# Recognition of a HemS/ChuX domain by an antibody Fv

The target is a haemin-degrading HemS/ChuX domain-containing protein from Enterobacteriaceae. Every structure and binding outcome described here is a computational prediction rather than a measurement.

Target sequence: MTDVHQFFGLLRKYQLSRQQAFRLVSDDLACRVDRHALPSLLETVRGEGNEIMIFVGNRGCVQIFTGALEKLAPMRGWLNIFNTTFTLHLREESVDEVWVTRKPTSDGHVTSVELFAKDGTQIAQLYGQRSGAPSRRNGASSRPPDP

Starting Fv: VH: QVQLQESGAELVRPGASVKLSCKASGYTSPYNYMNWVKQRPGQGLEWIGNIDVNDGEINYNQKFKDKATLTVDKSSNTAYIQLSSPTSEDSAVYYCTRDDGEVTYWGQGTTLTVSA VL: DIQLTQSPALMSASPGEKVTMTCSASSSIYVVYWYQQKPRSSPKPWIYLTNDLASGVPARFSGSGSGTSYSLTISSMEAEDAATYYCQQGYTYPDTFGGGTKLELK

Backbone model:
Amino acid sequence: MTDVHQFFGLLRKYQLSRQQAFRLVSDDLACRVDRHALPSLLETVRGEGNEIMIFVGNRGCVQIFTGALEKLAPMRGWLNIFNTTFTLHLREESVDEVWVTRKPTSDGHVTSVELFAKDGTQIAQLYGQRSGAPSRRNGASSRPPDP
Amino acid sequence: QVQLQESGAELVRPGASVKLSCKASGYTSPYNYMNWVKQRPGQGLEWIGNIDVNDGEINYNQKFKDKATLTVDKSSNTAYIQLSSPTSEDSAVYYCTRDDGEVTYWGQGTTLTVSA
Amino acid sequence: DIQLTQSPALMSASPGEKVTMTCSASSSIYVVYWYQQKPRSSPKPWIYLTNDLASGVPARFSGSGSGTSYSLTISSMEAEDAATYYCQQGYTYPDTFGGGTKLELK
Repeated sequence: MTDVHQFFGLLRKYQLSRQQAFRLVSDDLACRVDRHALPSLLETVRGEGNEIMIFVGNRGCVQIFTGALEKLAPMRGWLNIFNTTFTLHLREESVDEVWVTRKPTSDGHVTSVELFAKDGTQIAQLYGQRSGAPSRRNGASSRPPDP
Repeated sequence: QVQLQESGAELVRPGASVKLSCKASGYTSPYNYMNWVKQRPGQGLEWIGNIDVNDGEINYNQKFKDKATLTVDKSSNTAYIQLSSPTSEDSAVYYCTRDDGEVTYWGQGTTLTVSA
Repeated sequence: DIQLTQSPALMSASPGEKVTMTCSASSSIYVVYWYQQKPRSSPKPWIYLTNDLASGVPARFSGSGSGTSYSLTISSMEAEDAATYYCQQGYTYPDTFGGGTKLELK
């Protein structure tokens, strides 16, 4: 398990935010995307039935969802996910930067979508499935990455 | 369940400003937009705008921006629409609506009649 | 603004007939909402999120579609289904409604 430790090590060694580190690595490891493309990215995940993990948290807690997306409904400036036992309301205006990352693991790569507010606060992280082969960007997940 | 109770029917003369109300109850979602919709007799539905009952953010349909003023009283969970300088074209049923992110709930409608 | 065009504007059907009406969007949307309105009544939620039936809506109703093309289907017409049906989008401001399909009992 090297990806998370290597990334945190980079952050500590150079006193970098996650966004600063993303800007320094090559585009095949971290790529900024147009924040207005986020509904399309998520619709692809939903339409293909890919399982993902969604992390929403703060200094005191993290809420984790694992599964495929059932309904995606962007509406009135909100991007909404309606699953049977999980609901997420994401205010699109609050999202400043969207990064797609490929993080190496011992078995291949984990693709993530990371959302940041204008002040650098991390809003959410979405993780695709870990695999023994490169996973697709914005990919599926049936297992979480190591924290 | 969500209940939307609108104010009673109004008959006004042209130019006499009017304010309609919509009181919500049973609503627990943090997704908190109250919408207003106009329907003239025998006509379809027009979205006027909405207001976030939590922070007061307003979105107007451009067509109604100079006609309607949306406000909210969070303490009573009541939204208002004020129509300035009404004309006969403002005679309609005005609905308030609110959704929980999935289903949209409708008030019973308030009939406004503007007569010369 | 996203315009919703409902077709047909007026239709009739005999009891037992299959009814299909459409809602076309001027640009791609993600979901559509359907409402049933009878005279002297407010619109009632009928189908939400494209294909989910609102509470109390009979199973003979269904919704489908994606992108710019959506439909409401009644598998077997009943007299109580005579009403005007409206579609709505809330994807972009301003919210818009279709012009309605008036369904009459033959």

Numbering is sequential along each chain. Antibody residues are marked VH or VL; unmarked residues belong to the target.

The starting design sits across a surface of strands and the loop residue Arg76. VH Asp99 and VL Asp95 form salt bridges with that arginine, VL Tyr93 lies against it, and VL Gly90 bonds to its backbone. CDR-L2 meets Lys71 through VL Leu49, VL Asn51 and VL Asp52, while CDR-L1 covers Ala73, Pro74 and Met75. CDR-H1 reaches Trp78 and His89, and VH Glu102 rests on Phe82. Each candidate is made from, and compared with, the best design so far, called the parent.

## 1. VL p.Tyr30Ser/p.Asp52Asn

With VL p.Tyr30Ser/p.Asp52Asn, predicted affinity falls, and no reliable pose emerges. In the parent, VL Tyr30 spans Pro39, Glu43 and Pro74, and VL Asp52 pairs with Lys71. Serine offers much less surface and asparagine has no charge, so either loss could be responsible.

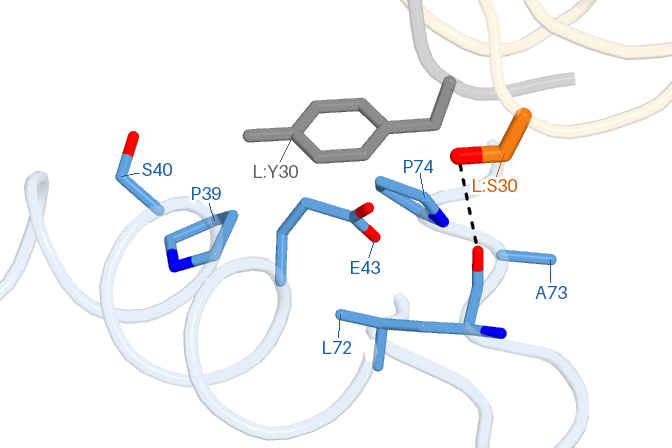
VL p.Tyr30Ser near Pro39, Glu43 and Pro74, with the old side chain gray, the new one orange and target residues blue. Only one of the repeated predictions is pictured each time, with dashes for its possible hydrogen bonds; the discussion ignores those that don't recur across predictions.

## 2. VH p.Asn35Ile and VL p.Tyr33Leu/p.Asp52Glu

The modelled interaction gets weaker with VH p.Asn35Ile and VL p.Tyr33Leu/p.Asp52Glu, and the binding geometry becomes uncertain. Isoleucine removes a polar group at the edge of Arg76, leucine replaces the ring lying on Met75, and glutamate lengthens the acidic partner of Lys71. Their effects cannot be separated.

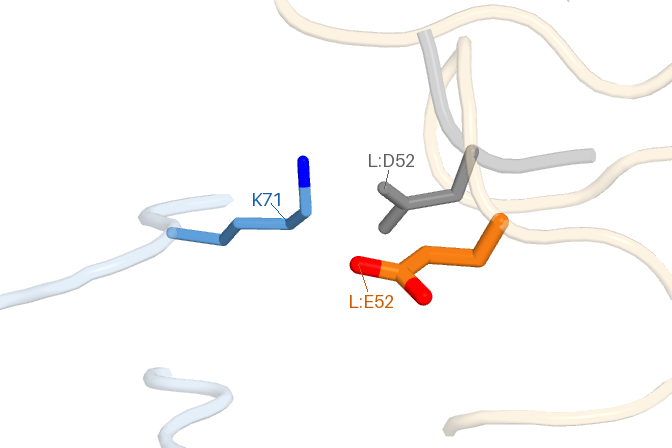
VL p.Asp52Glu beside Lys71.

## 3. VL p.Gly90Val/p.Tyr91Leu

Predicted affinity is essentially unchanged by VL p.Gly90Val/p.Tyr91Leu. VL Val90 keeps the backbone hydrogen bond to Arg76 and adds packing against Met75 and Arg76. VL Leu91 covers Pro74 as tyrosine does and also bonds to the Arg76 backbone, while VL Tyr30 leaves Pro39. Both positions appear to accept aliphatic side chains, but the parent is retained.

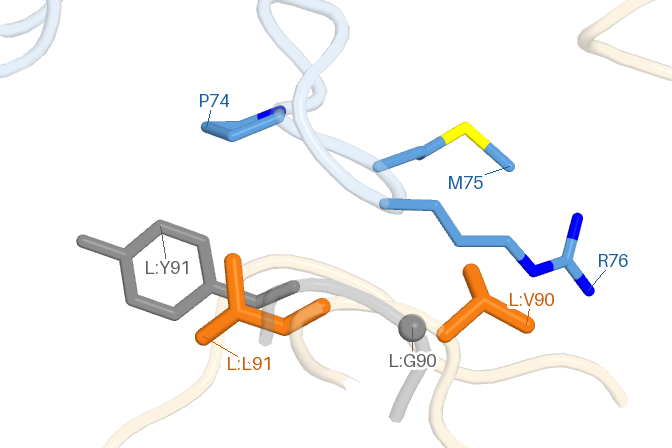
VL p.Gly90Val/p.Tyr91Leu against Pro74, Met75 and Arg76.

## 4. VL p.Ile29Leu/p.Tyr30Phe

VL p.Ile29Leu/p.Tyr30Phe leaves the modelled interaction about as strong as before. Neither residue at VL position 29 contacts the target consistently. VL Phe30 preserves the packing on Pro39, Glu43 and Pro74 and extends it to Ser40 and Leu72. The tyrosine hydroxyl thus seems dispensable, although the wider contact does not displace the parent.

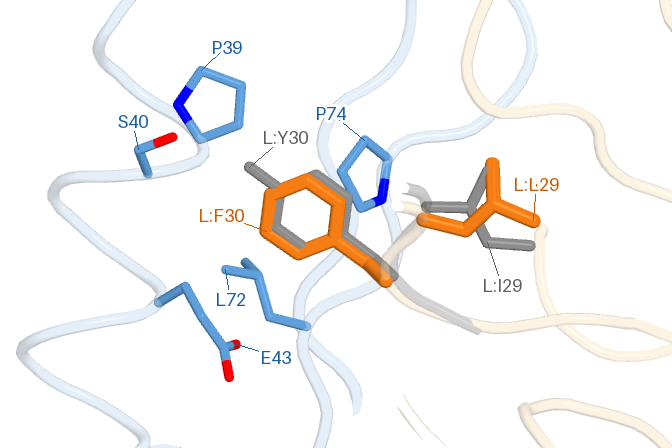
VL p.Ile29Leu/p.Tyr30Phe with Pro39, Ser40, Glu43, Leu72 and Pro74.

## 5. VL p.Tyr33Phe/p.Leu49Phe

Predicted affinity decreases sharply for VL p.Tyr33Phe/p.Leu49Phe, which cannot be placed on the target with confidence. The first mutation only removes a hydroxyl from the ring touching Met75. The second puts a larger, rigid ring where leucine fits against Lys71 and Phe82. Crowding is plausible, though the hydroxyl may also matter.

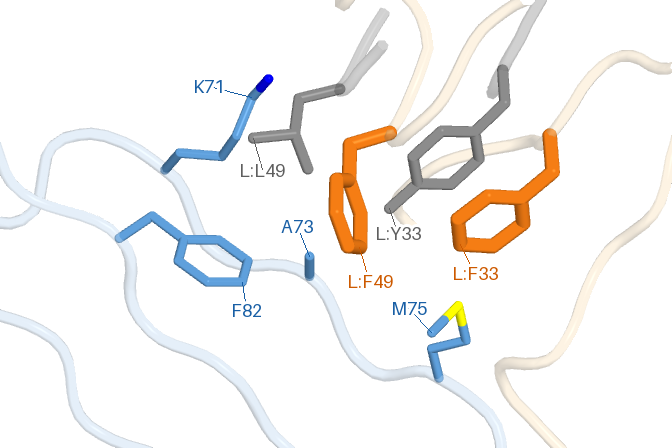
VL p.Tyr33Phe/p.Leu49Phe near Lys71, Ala73, Met75 and Phe82.

## 6. VL p.Leu49Phe/p.Tyr91Phe/p.Asp95Glu

The combination VL p.Leu49Phe/p.Tyr91Phe/p.Asp95Glu is computed to be strongly unfavorable, again without a dependable pose. It removes a hydroxyl from the ring on Pro74 and lengthens an acid paired with Arg76. Sharing VL Phe49 with candidate 5 makes that residue the leading suspect, though neither candidate isolates it.

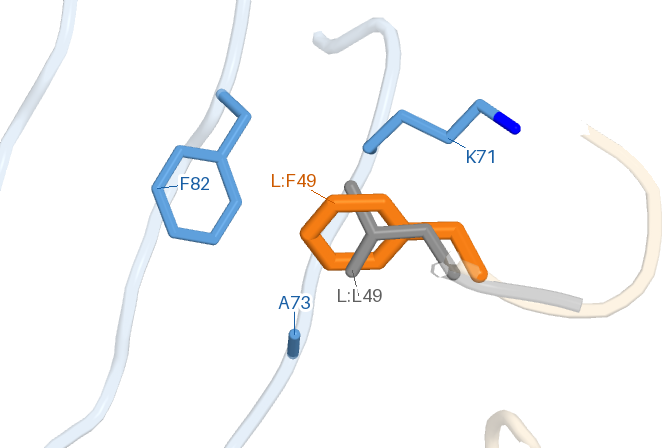
VL p.Leu49Phe near Lys71, Ala73 and Phe82, with the variant overlaid on the parent's pose.

## 7. VL p.Val31Tyr/p.Gly90Ile

With VL p.Val31Tyr/p.Gly90Ile, predicted affinity rises, and this candidate becomes the parent. Where valine touches only Ala73, VL Tyr31 also packs on Lys71 and hydrogen-bonds to the Leu72 backbone. VL Ile90 trades glycine's backbone bond for packing on Met75 and Arg76. Nearby, VL Tyr91 gains contact with Met75, VL Tyr33 loses it, and VL Tyr30 leaves Pro39. The larger side chains probably cover the strand more fully, but their individual contributions are unknown.

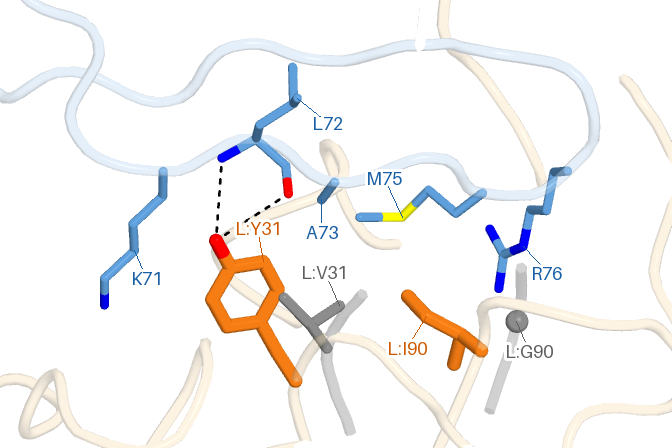
VL p.Val31Tyr/p.Gly90Ile along Lys71, Leu72, Ala73, Met75 and Arg76.

## 8. VH p.Tyr31Leu/p.Asp99Glu

The modelled interaction gets stronger with VH p.Tyr31Leu/p.Asp99Glu, and both mutations are carried forward. VH Leu31 still packs on Trp78 and His89, and VH Glu99 preserves the salt bridge to Arg76, but the pose shifts. VH Glu102 now pairs with Lys71, and VL Tyr31 moves from Lys71 onto Pro74, bonding to its backbone. Hydrogen bonds from VH Tyr33 to Trp78 and from the VL Leu49 backbone to Lys71 disappear. A smaller hydrophobe and a longer acid may together let the Fv settle more comfortably.

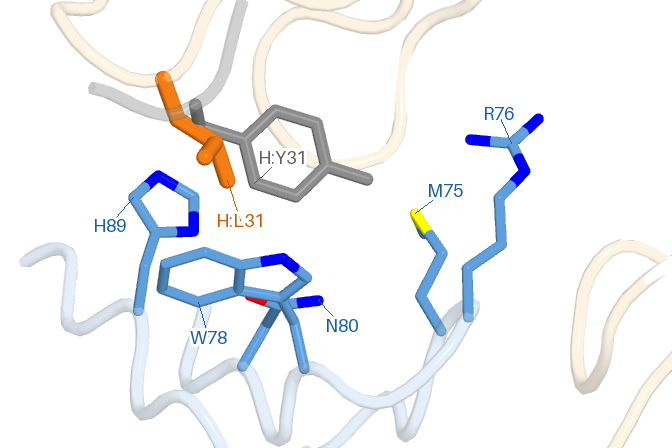
VH p.Tyr31Leu near Arg76, Trp78 and His89.

## 9. VH p.Ser29Thr/p.Asn50Arg

Predicted affinity is lower for VH p.Ser29Thr/p.Asn50Arg. Threonine gives up serine's glancing contact with His89. VH Arg50 presses against Arg76, which asparagine only grazes, bringing two positive charges together. VL Tyr31 gains Met75, but a hydrogen bond from VH Asn35 to Arg76 is lost. Repulsion is the likeliest explanation.

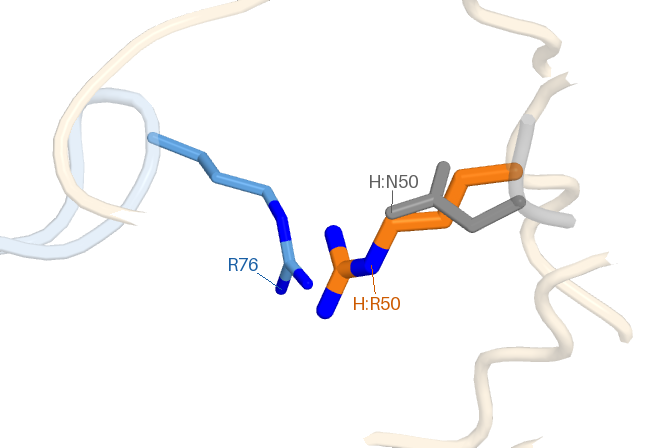
VH p.Asn50Arg beside Arg76.

## 10. VH p.Glu102Lys and VL p.Tyr91Phe

Together, VH p.Glu102Lys and VL p.Tyr91Phe make little difference to predicted affinity, and the parent stays. VH Lys102 keeps Phe82 but loses Lys71, salt bridge included. VL Phe91 exchanges Pro74 and the Arg76 backbone bond for Met75. As the pose shifts, VL Tyr31 releases Pro74 and VL Ile90 stops packing on Arg76, while VH Pro30 meets Trp78 and His89 and VH Tyr33 meets Arg76. These new VH contacts may offset the losses.

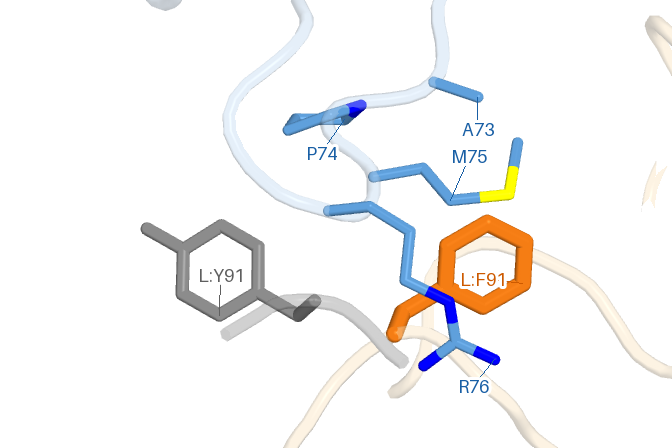
VL p.Tyr91Phe near Ala73, Pro74, Met75 and Arg76.

## 11. VL p.Leu49Ser/p.Asp95Asn

Predicted affinity decreases with VL p.Leu49Ser/p.Asp95Asn. VL Ser49 stays on Lys71, adding a hydrogen bond from its backbone, but loses Ala73. VL Asn95 packs on Arg76 and offers a neutral hydrogen bond in place of a salt bridge. VH Tyr33 bonds to Trp78 and VL Asn51 to Lys71, yet VH Glu102 loses its salt bridge, and Arg76 loses the VH Asn35 bond and VL Ile90 packing. The new bonds apparently cannot replace the lost charge pairing and nonpolar contact.

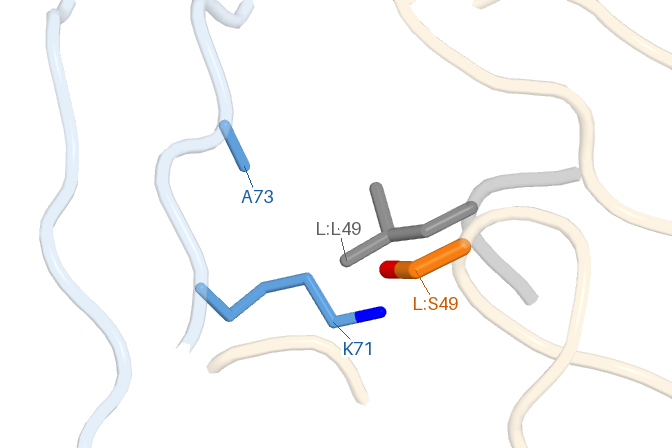
VL p.Leu49Ser beside Lys71 and Ala73.

## 12. VH p.Asp52Glu/p.Glu102Pro/p.Val103Glu

Predicted affinity increases with VH p.Asp52Glu/p.Glu102Pro/p.Val103Glu, making this the new parent. VH positions 52 and 103 have no consistent target contact before or after. VH Pro102 keeps Phe82 but gives up the packing and salt bridge with Lys71, while hydrogen bonds return from VH Tyr33 to Trp78 and from VL Asn51 to Lys71. Proline may steady CDR-H3, but the contacts alone do not explain the gain.

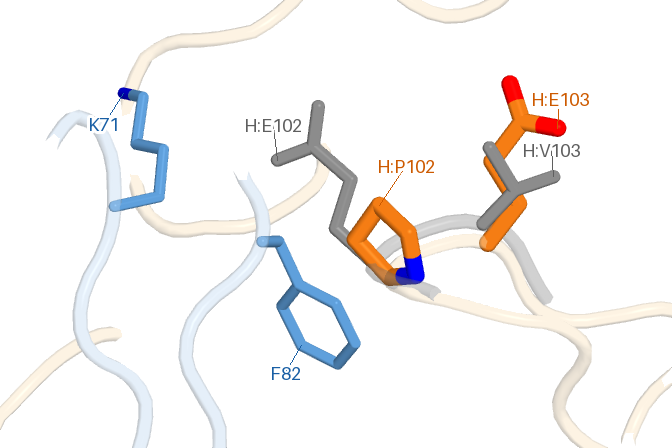
VH p.Glu102Pro/p.Val103Glu with Lys71 and Phe82.

## 13. VH p.Gly101Tyr and VL p.Tyr30Asp

The pairing of VH p.Gly101Tyr and VL p.Tyr30Asp is computed to be unfavorable. Where glycine only brushes Phe82, VH Tyr101 packs on Met75, Phe82 and His89 and hydrogen-bonds to Arg76. VL Tyr31 and VL Tyr33 also gain Met75, and VL Leu49 gains Phe82. VL Asp30, however, hardly reaches Pro74. Losing that aromatic cover, or glycine's backbone freedom, may outweigh the added contacts.

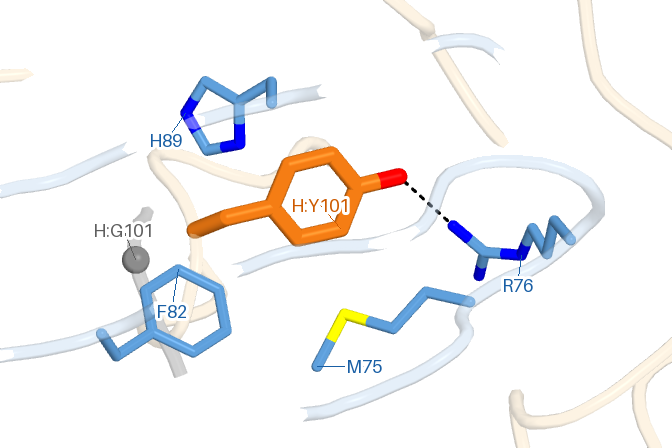
VH p.Gly101Tyr among Met75, Arg76, Phe82 and His89.

## 14. VL p.Tyr31Leu/p.Asp95Lys

Predicted affinity falls steeply with VL p.Tyr31Leu/p.Asp95Lys, and no trustworthy pose remains. The parent's VL Tyr31 covers Ala73 and Pro74 and bonds to the Pro74 backbone, a bond that leucine's side chain cannot make. Lysine turns a salt-bridge partner of Arg76 into a like charge. Both mutations plausibly contribute.

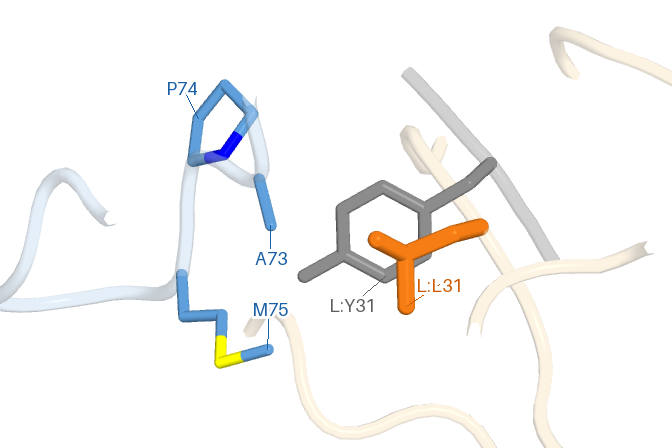
VL p.Tyr31Leu near Ala73, Pro74 and Met75.

## 15. VH p.Leu31Phe and VL p.Asp95Pro

With VH p.Leu31Phe and VL p.Asp95Pro, the modelled interaction gets weaker. VH Phe31 touches Trp78 and His89 just as leucine does. VL Pro95 rests against Arg76 but cannot form a salt bridge. Arg76 also loses the VH Asn35 hydrogen bond and exchanges VL Ile90 packing for a bond to that residue's backbone. The missing acid is the more likely cause, consistent with candidates 11 and 14.

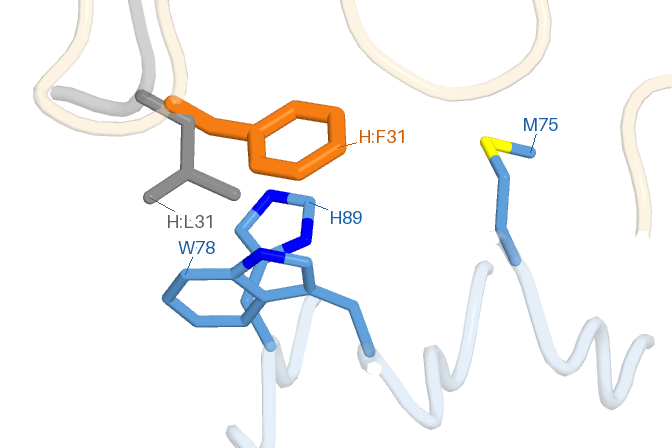
VH p.Leu31Phe near Met75, Trp78 and His89.

## 16. VL p.Tyr91His/p.Tyr93Thr

Predicted affinity holds roughly level with VL p.Tyr91His/p.Tyr93Thr, so the parent is kept. VL His91 preserves the Pro74 packing and the Arg76 backbone bond, VL Thr93 still lies against Arg76, and VL Tyr30 picks up Glu43. Neither position appears to need tyrosine specifically.

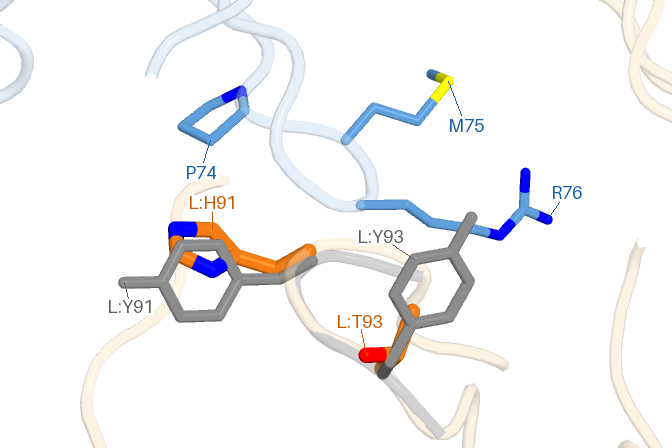
VL p.Tyr91His/p.Tyr93Thr beside Pro74, Met75 and Arg76.

## What the target asks of a binder

The best design is candidate 12, carrying VH p.Tyr31Leu/p.Asp52Glu/p.Asp99Glu/p.Glu102Pro/p.Val103Glu and VL p.Val31Tyr/p.Gly90Ile. Its predicted affinity is much higher than that of the starting design, and its interface is modelled with moderate confidence.

Final Fv: VH: QVQLQESGAELVRPGASVKLSCKASGYTSPLNYMNWVKQRPGQGLEWIGNIEVNDGEINYNQKFKDKATLTVDKSSNTAYIQLSSPTSEDSAVYYCTREDGPETYWGQGTTLTVSA VL: DIQLTQSPALMSASPGEKVTMTCSASSSIYYVYWYQQKPRSSPKPWIYLTNDLASGVPARFSGSGSGTSYSLTISSMEAEDAATYYCQQIYTYPDTFGGGTKLELK

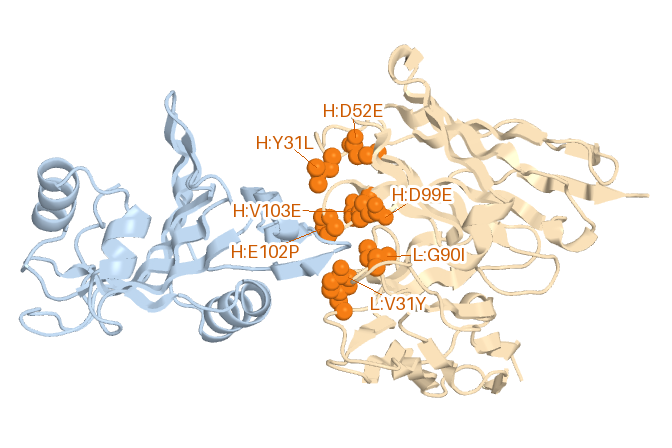
The final complex, with the target pale blue, the Fv pale orange and side chains that differ from the start as orange spheres.

Because mutations always come in groups, single-position preferences are inferences. The predictions favor surrounding Arg76 with acids, VH Glu99 and VL Asp95, supported by a hydrogen bond from VH Asn35 and backbone bonds from VL positions 90 and 91. Lys71 is best met by VL Asp52, VL Asn51 and a medium-sized hydrophobe, VL Leu49.

Along Ala73 to Met75, the models favor nonpolar cover: an aromatic ring at VL position 30, a hydrogen-bonding tyrosine at VL 31 and isoleucine at VL 90. VL positions 91 and 93 are more permissive. VH Leu31 suits Trp78 and His89, alongside the hydrogen bond from VH Tyr33 to Trp78 and a salt bridge from VH Glu57 to Arg91. VH position 102 packs on Phe82 and needs no acid.

The predictions argue against positive charge near Arg76, replacing VL Asp95 or VL Asp52, phenylalanine or serine at VL 49, and small polar residues at VL 30. Extra contacts alone do not ensure higher predicted affinity; the favored designs combine close packing with complementary charge around Arg76 and Lys71.